# Designing a nanobody against an actinomycete anti-sigma factor

Target, an anti-sigma factor from Actinomycetes: MSDDITGGPDADADETHGTDEIDGVSIELSNDEALVLFEWLAHRDEAGDLPLEDAAEQRVLSDIHAGLEIALEDALSPEYAELLAAARKNVRDAPQ

Starting nanobody, numbered sequentially along the chain: EVQLVESGGGLVQAGGSLRLSCVASGITFGRRIKAWYRQPPGNERDWVATIRISGTLYADSVKGRFTVSRDNAKNTLYLQMNSLEPEDTATYYCWDQYHGIWGQGTLVTVSS

Here is the predicted structure of the unmutated complex.
Amino acid sequence: MSDDITGGPDADADETHGTDEIDGVSIELSNDEALVLFEWLAHRDEAGDLPLEDAAEQRVLSDIHAGLEIALEDALSPEYAELLAAARKNVRDAPQ
Amino acid sequence: EVQLVESGGGLVQAGGSLRLSCVASGITFGRRIKAWYRQPPGNERDWVATIRISGTLYADSVKGRFTVSRDNAKNTLYLQMNSLEPEDTATYYCWDQYHGIWGQGTLVTVSS
């Protein structure tokens, strides 16, 4: 059985897509979560030790790493080690 | 042991140029965030320039005159300083985010 694929519009009422954002997926992190993720990505980039299966995975992680670098003023701070330690503590201790 | 050693400071006339170097030992420099700071005599340490994977940033007072760069093969961070002004007189420090360390500094004196 072979059928043609006829697609209509799926979501035609989402007005949030008209606010300068390209269609995509947004994930919200706290500043603490973002700083923890930044450190992990930066460390993996330095070590080169992730078992990636495809170049697309590397591309996505590189884009996230660079985006967090731009977004996080704390990453540029000379107090980075203290800010990171506090962020890790806050994330570990957050209620489930 | 991880160390950063700055060099290339000295006395220069206003309008002149200097290139500072920061060489890391005991580590590979890598792509982690690096920065230059400076401390004018009797003043606080001020941010000058930052290099990161997403690009470079400069303090307004040095934008267009200073260029930060890195050479991974030489494990070295550079600060090219052009059109130097007497207000650029300071001890210049290299900072490495990954290890949370500073160099000992190199003195730049710009005479009028």

All structures and effects on binding described here are computed predictions, not measurements.

## CDR2 and its partners in CDR3

The first design changes the binder with S54→G in CDR2 and Q97→F in CDR3. Binding is expected to fall far below that of the starting sequence, which remains the current lead. Originally, S54 hydrogen-bonds to target E69, while Q97 bonds to the backbone of target A75 and rests against Y80. Neither replacement has a polar side chain, but the variant cannot be placed reliably, so its contacts are unknown.

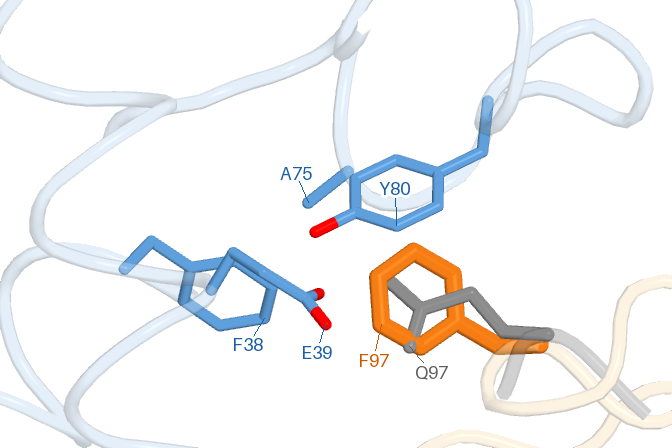
Q97→F laid onto the earlier pose near target F38, E39, A75 and Y80, with the old side chain gray, the new one orange and target residues blue. These views use one predicted model apiece and draw its polar contacts as dashes; only those that persist from model to model count as bonds in the text.

With R52→Y and I53→H in CDR2, binding is predicted to trail the current lead. H53 adds hydrogen bonds to target H65 and E69, but Y52 lacks the arginine's bond to the E69 backbone, and binder S54 loses its own backbone bond to E69. These losses may outweigh the gains.

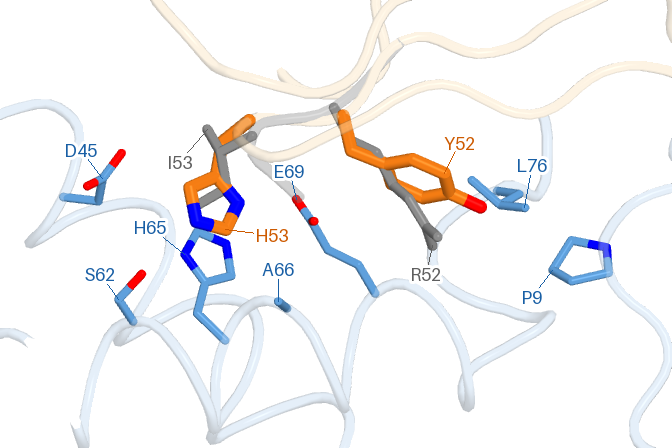
R52→Y and I53→H near target H65, E69 and L76, with the old binder laid onto the new pose.

With I53→Y alone, predicted engagement strengthens, and this design becomes the current lead. Isoleucine lies against target H65, A66 and E69. Tyrosine keeps H65, A66 and the backbone bond to E69, while reaching target D45 and hydrogen-bonding to S62. In this setting, the larger side chain seems to cover more of the helical surface.

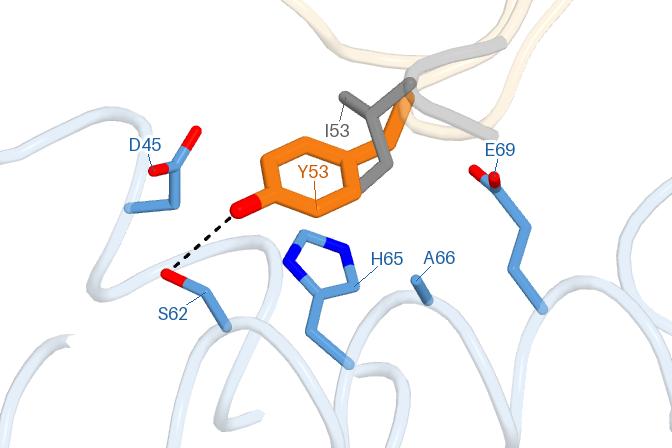
I53→Y among target D45, S62, H65, A66 and E69.

Once Y53→L and Q97→K are introduced, binding is expected to drop sharply. The changes remove both the ring beside target H65 and the amide that bonds to target A75. No dependable binding arrangement emerges, and either change could be responsible.

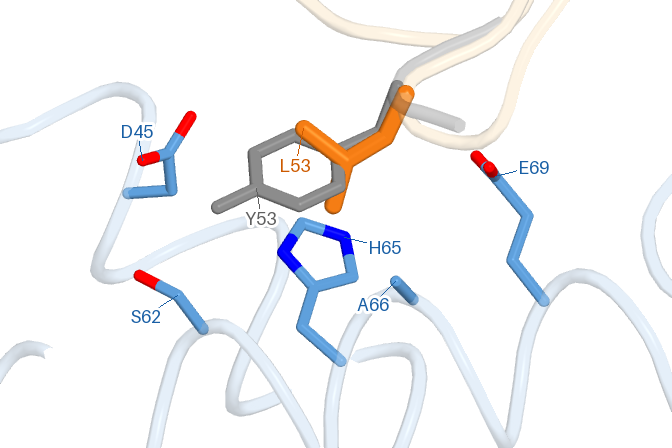
Y53→L laid onto the earlier pose near target D45, S62, H65, A66 and E69.

Binding with Y53→E and S54→N is predicted to lag far behind the current lead. N54 adds a hydrogen bond to the backbone of target A66, but E53 retains only its backbone bond to target E69. Losing the ring's contacts and placing a negative charge near target D45 and E69 are plausible costs.

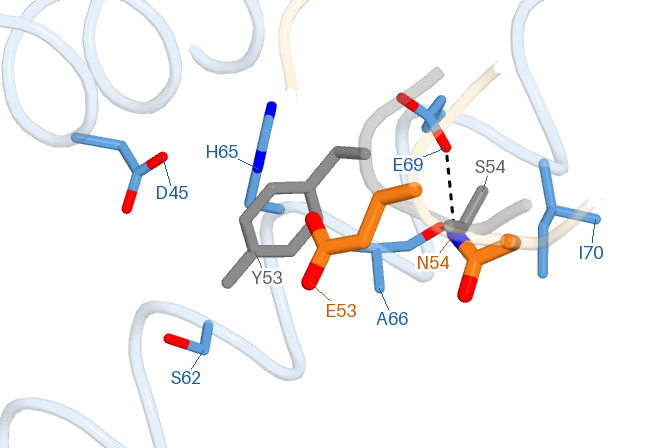
Y53→E and S54→N near target D45, H65, A66, E69 and I70.

Pairing R52→A with S54→L weakens predicted engagement. R52 lies along target E69 and I70, whereas alanine only grazes the target. L54 still meets target A66 and I70 but cannot make serine's side-chain bond to E69. Binder I33 and Y53 also lose contacts, suggesting that the disturbance spreads.

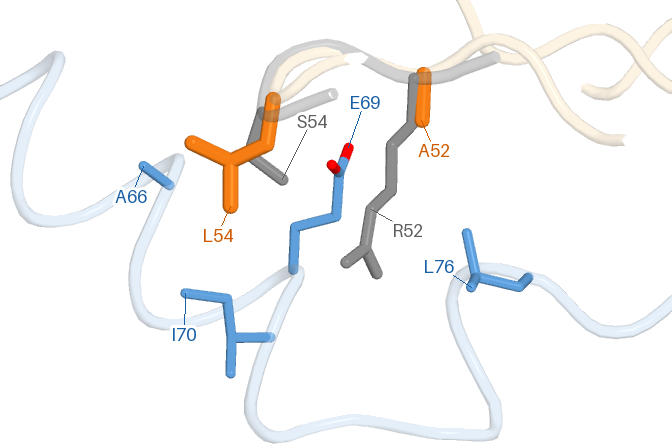
R52→A and S54→L near target A66, E69, I70 and L76.

With S54→D and the CDR3 change Y98→V, binding is expected to decrease steeply. D54 keeps the backbone bond to target E69 but loses serine's side-chain bond and its contact with target A66 and I70. Y98 only brushes target E39 and H43, and valine makes no lasting contact. Repulsion between D54 and E69 is a possible cause, though the changes are not separated.

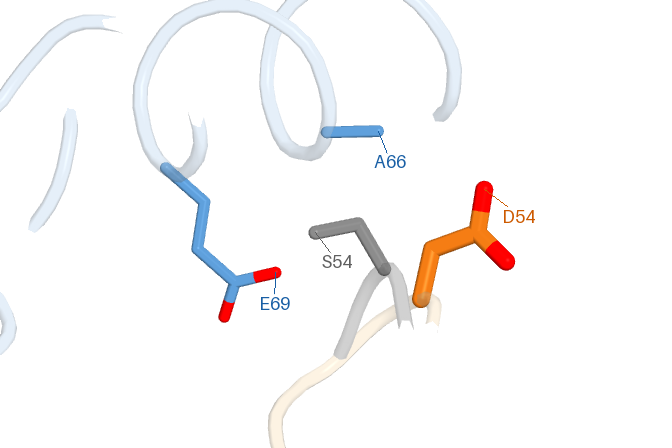
S54→D beside target A66 and E69, with the old binder laid onto the new pose.

## CDR1 and the patch around target L76

Binding with G30→S in CDR1 is predicted to resemble that of the current lead, which is retained. Glycine and serine both just skim target E46, so this position appears peripheral.

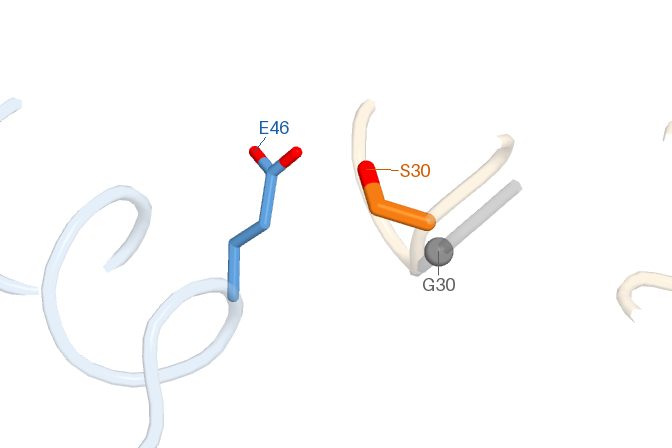
G30→S beside target E46.

With I33→V, also in CDR1, modelled engagement fades. Isoleucine touches target E69, A75 and L76, while valine, one carbon smaller, keeps only L76. Binder Q97 also loses its bond to target A75. A new salt bridge from binder R52 to target E69 apparently cannot make up for the looser fit.

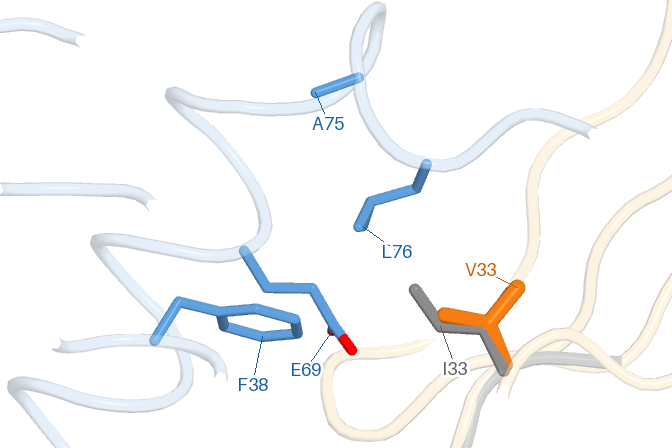
I33→V among target F38, E69, A75 and L76.

Once W95→F is made in CDR3, binding is expected to decrease. Tryptophan spans target L76, S77 and P78, where a helix gives way to a loop. Phenylalanine reaches only P78, suggesting that this surface needs the broader ring system.

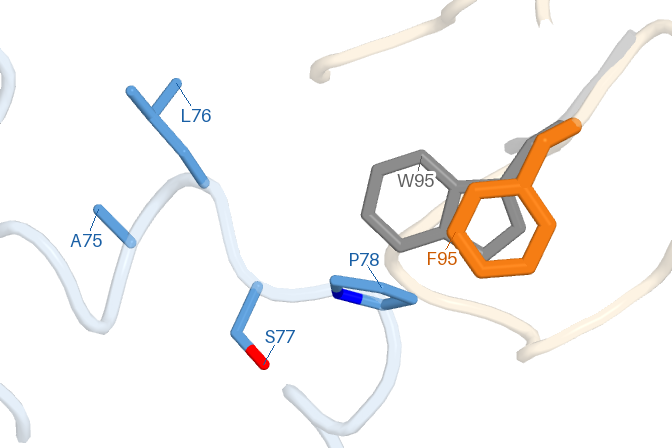
W95→F near target A75, L76, S77 and P78.

Binding with Q97→F alone is predicted to fall far short of the current lead, and the model finds no trustworthy placement. Phenylalanine cannot reproduce glutamine's hydrogen bond to the target A75 backbone, and its bulk may fit poorly beside target Y80. This change could by itself account for the first design's result.

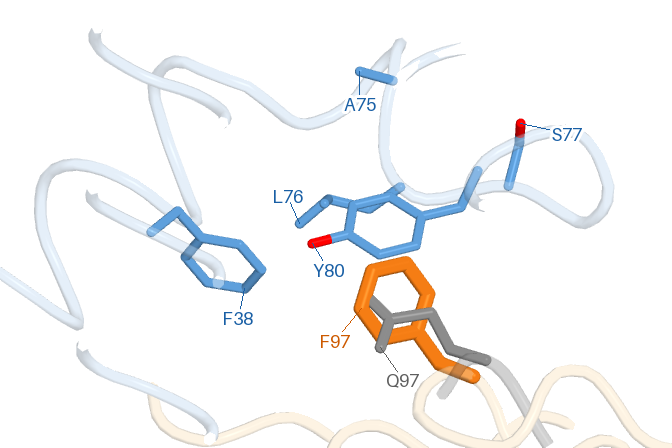
Q97→F near target F38, A75, L76, S77 and Y80.

## The acidic helices and the neighboring surface

Combining S54→A with Y98→R intensifies predicted engagement, and both changes pass into the current lead. A54 gives up serine's side-chain bond to target E69 but keeps the backbone bond and the fit against target A66 and I70. R98 replaces a marginal tyrosine contact with a salt bridge to target E46. Binder R32 also pairs with E46, as binder R31 loses its backbone bond there. Charge complementarity is an attractive explanation, but neither change is tested alone.

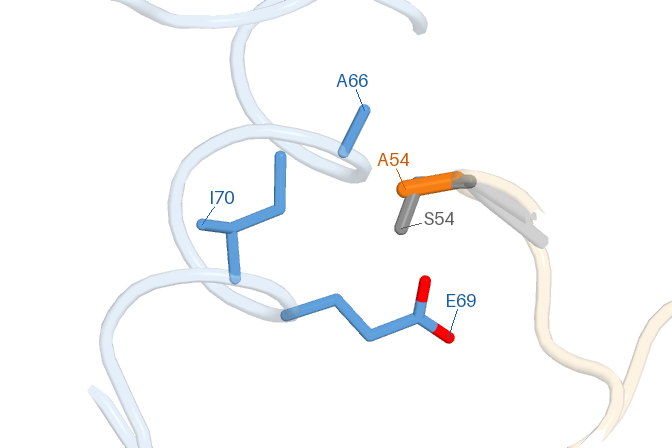
S54→A beside target A66, E69 and I70.

With Y53→F, binding is expected to stay level, and tyrosine is kept. Phenylalanine loses the hydrogen bond to target S62 yet covers the same surface across D45, S62, H65 and A66. The hydroxyl therefore seems dispensable.

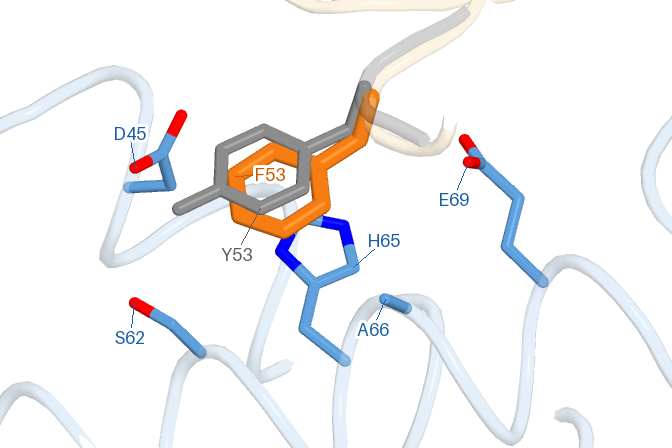
Y53→F near target D45, S62, H65, A66 and E69, with the old binder laid onto the new pose.

Binding with I33→K is predicted to trail the current lead. Lysine exchanges isoleucine's close fit for a salt bridge to target E73 and a bond to the backbone of target L76. The binder shifts, parting its Y37 from target P78 and its W95 from L76. Even on an acidic target, positive charge seems a poor substitute for this hydrophobic contact.

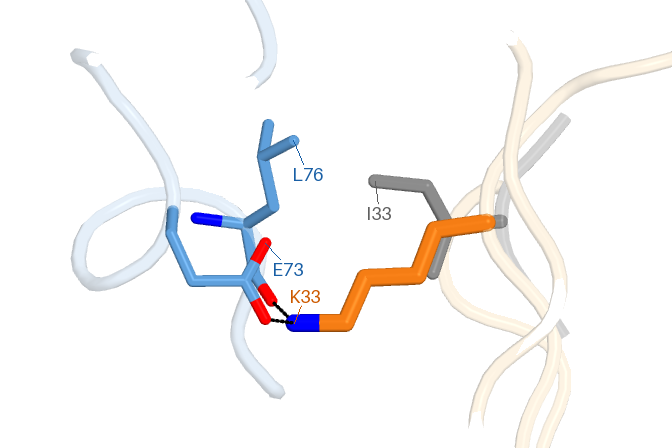
I33→K near target E73 and L76, with the old binder laid onto the new pose.

With Y53→T and A54→R, modelled engagement declines. T53 hydrogen-bonds to target E69 but leaves the surface that the ring covered. R54 reaches target S62 and forms a salt bridge with D63, while giving up alanine's contact with I70 and backbone bond to E69. The new polar contacts apparently do not repay these losses.

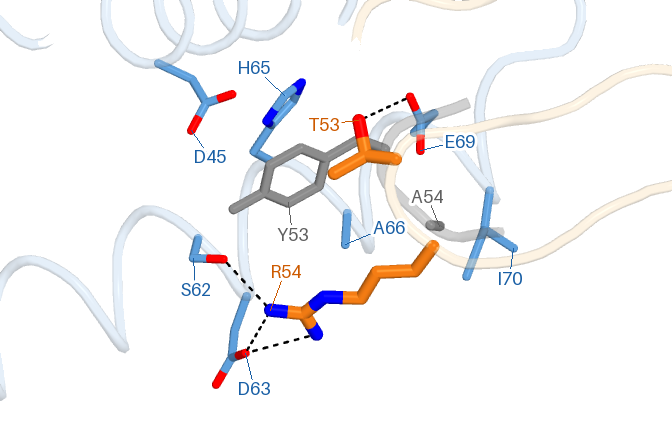
Y53→T and A54→R near target S62, D63, H65, A66, E69 and I70.

Once Y53→I is combined with H99→R in CDR3, binding is expected to stay about level, so the current lead stands. I53 touches target H65 and E69 but not D45, S62 or A66, and binder R52 regains its bond to the E69 backbone. Neither residue at binder position 99 holds a contact. Tyrosine's earlier advantage may thus depend on its surroundings.

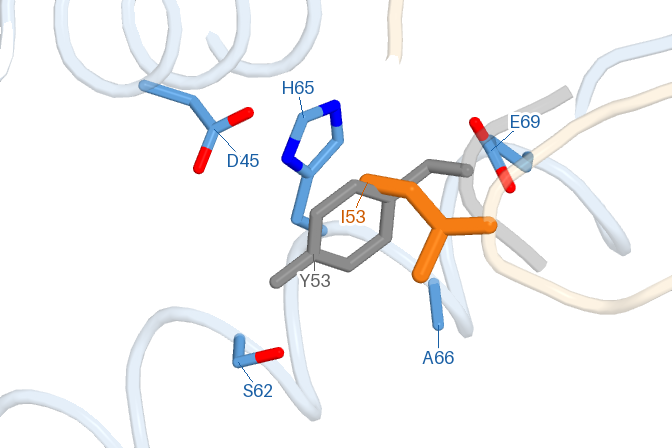
Y53→I among target D45, S62, H65, A66 and E69.

Binding with H99→R alone is predicted to match the current lead, and the change is not kept. Arginine, like histidine, makes no persistent contact here, so it is unlikely to have masked a large loss in the preceding design.

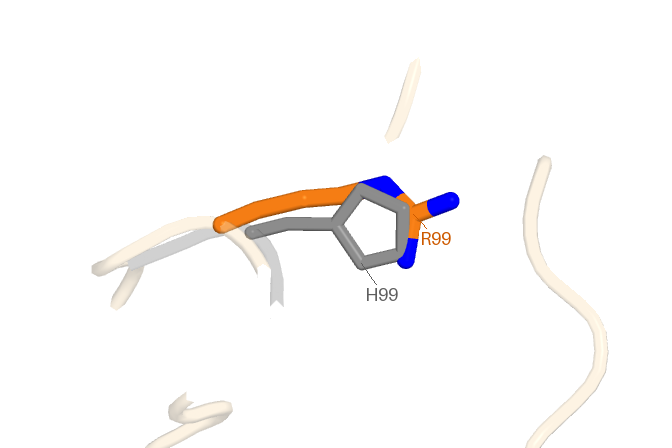
H99→R, with no target residue close enough to be drawn.

## What the predictions favor

The best design carries I53→Y, S54→A and Y98→R. It is predicted to bind better than the starting nanobody, with moderate confidence in its interface.

Its sequence is: EVQLVESGGGLVQAGGSLRLSCVASGITFGRRIKAWYRQPPGNERDWVATIRYAGTLYADSVKGRFTVSRDNAKNTLYLQMNSLEPEDTATYYCWDQRHGIWGQGTLVTVSS

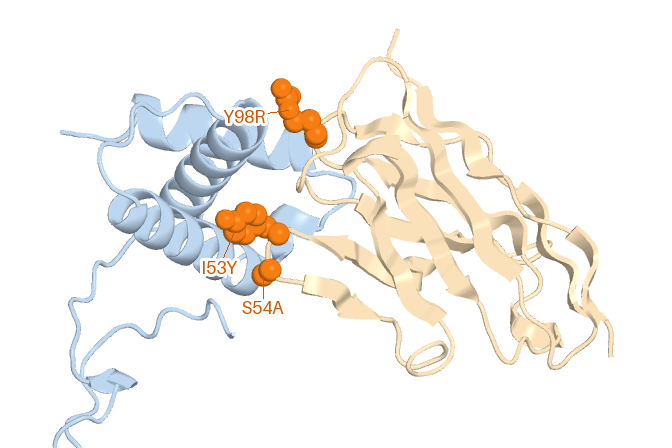
The final complex, with the target pale blue, the binder pale orange and side chains that differ from the start shown as orange spheres.

The predictions favor a snug, largely hydrophobic fit over target A75 to Y80. Binder I33 and W95 are preferred to smaller side chains, with framework Y37 and W102 resting against target P78. Binder Q97 supplies an amide for the A75 backbone, and every design replacing it fares much worse.

Along target S62 to I70, the favored arrangement has a long R52, tyrosine or phenylalanine at binder position 53, and a small residue at 54, with backbone bonds from both 53 and 54 to target E69. Isoleucine at 53 does about as well once A54 and R98 are present. Target E39, D45 and E46 are met by positive charge from binder R31, R32 and R98, while binder positions 30 and 99 appear indifferent to the changes tried.

The predictions argue against lysine at binder position 33, phenylalanine at 97 and, on the evidence of paired changes only, acidic residues at 53 or 54. Added salt bridges and hydrogen bonds offer little when they come at the expense of close fit.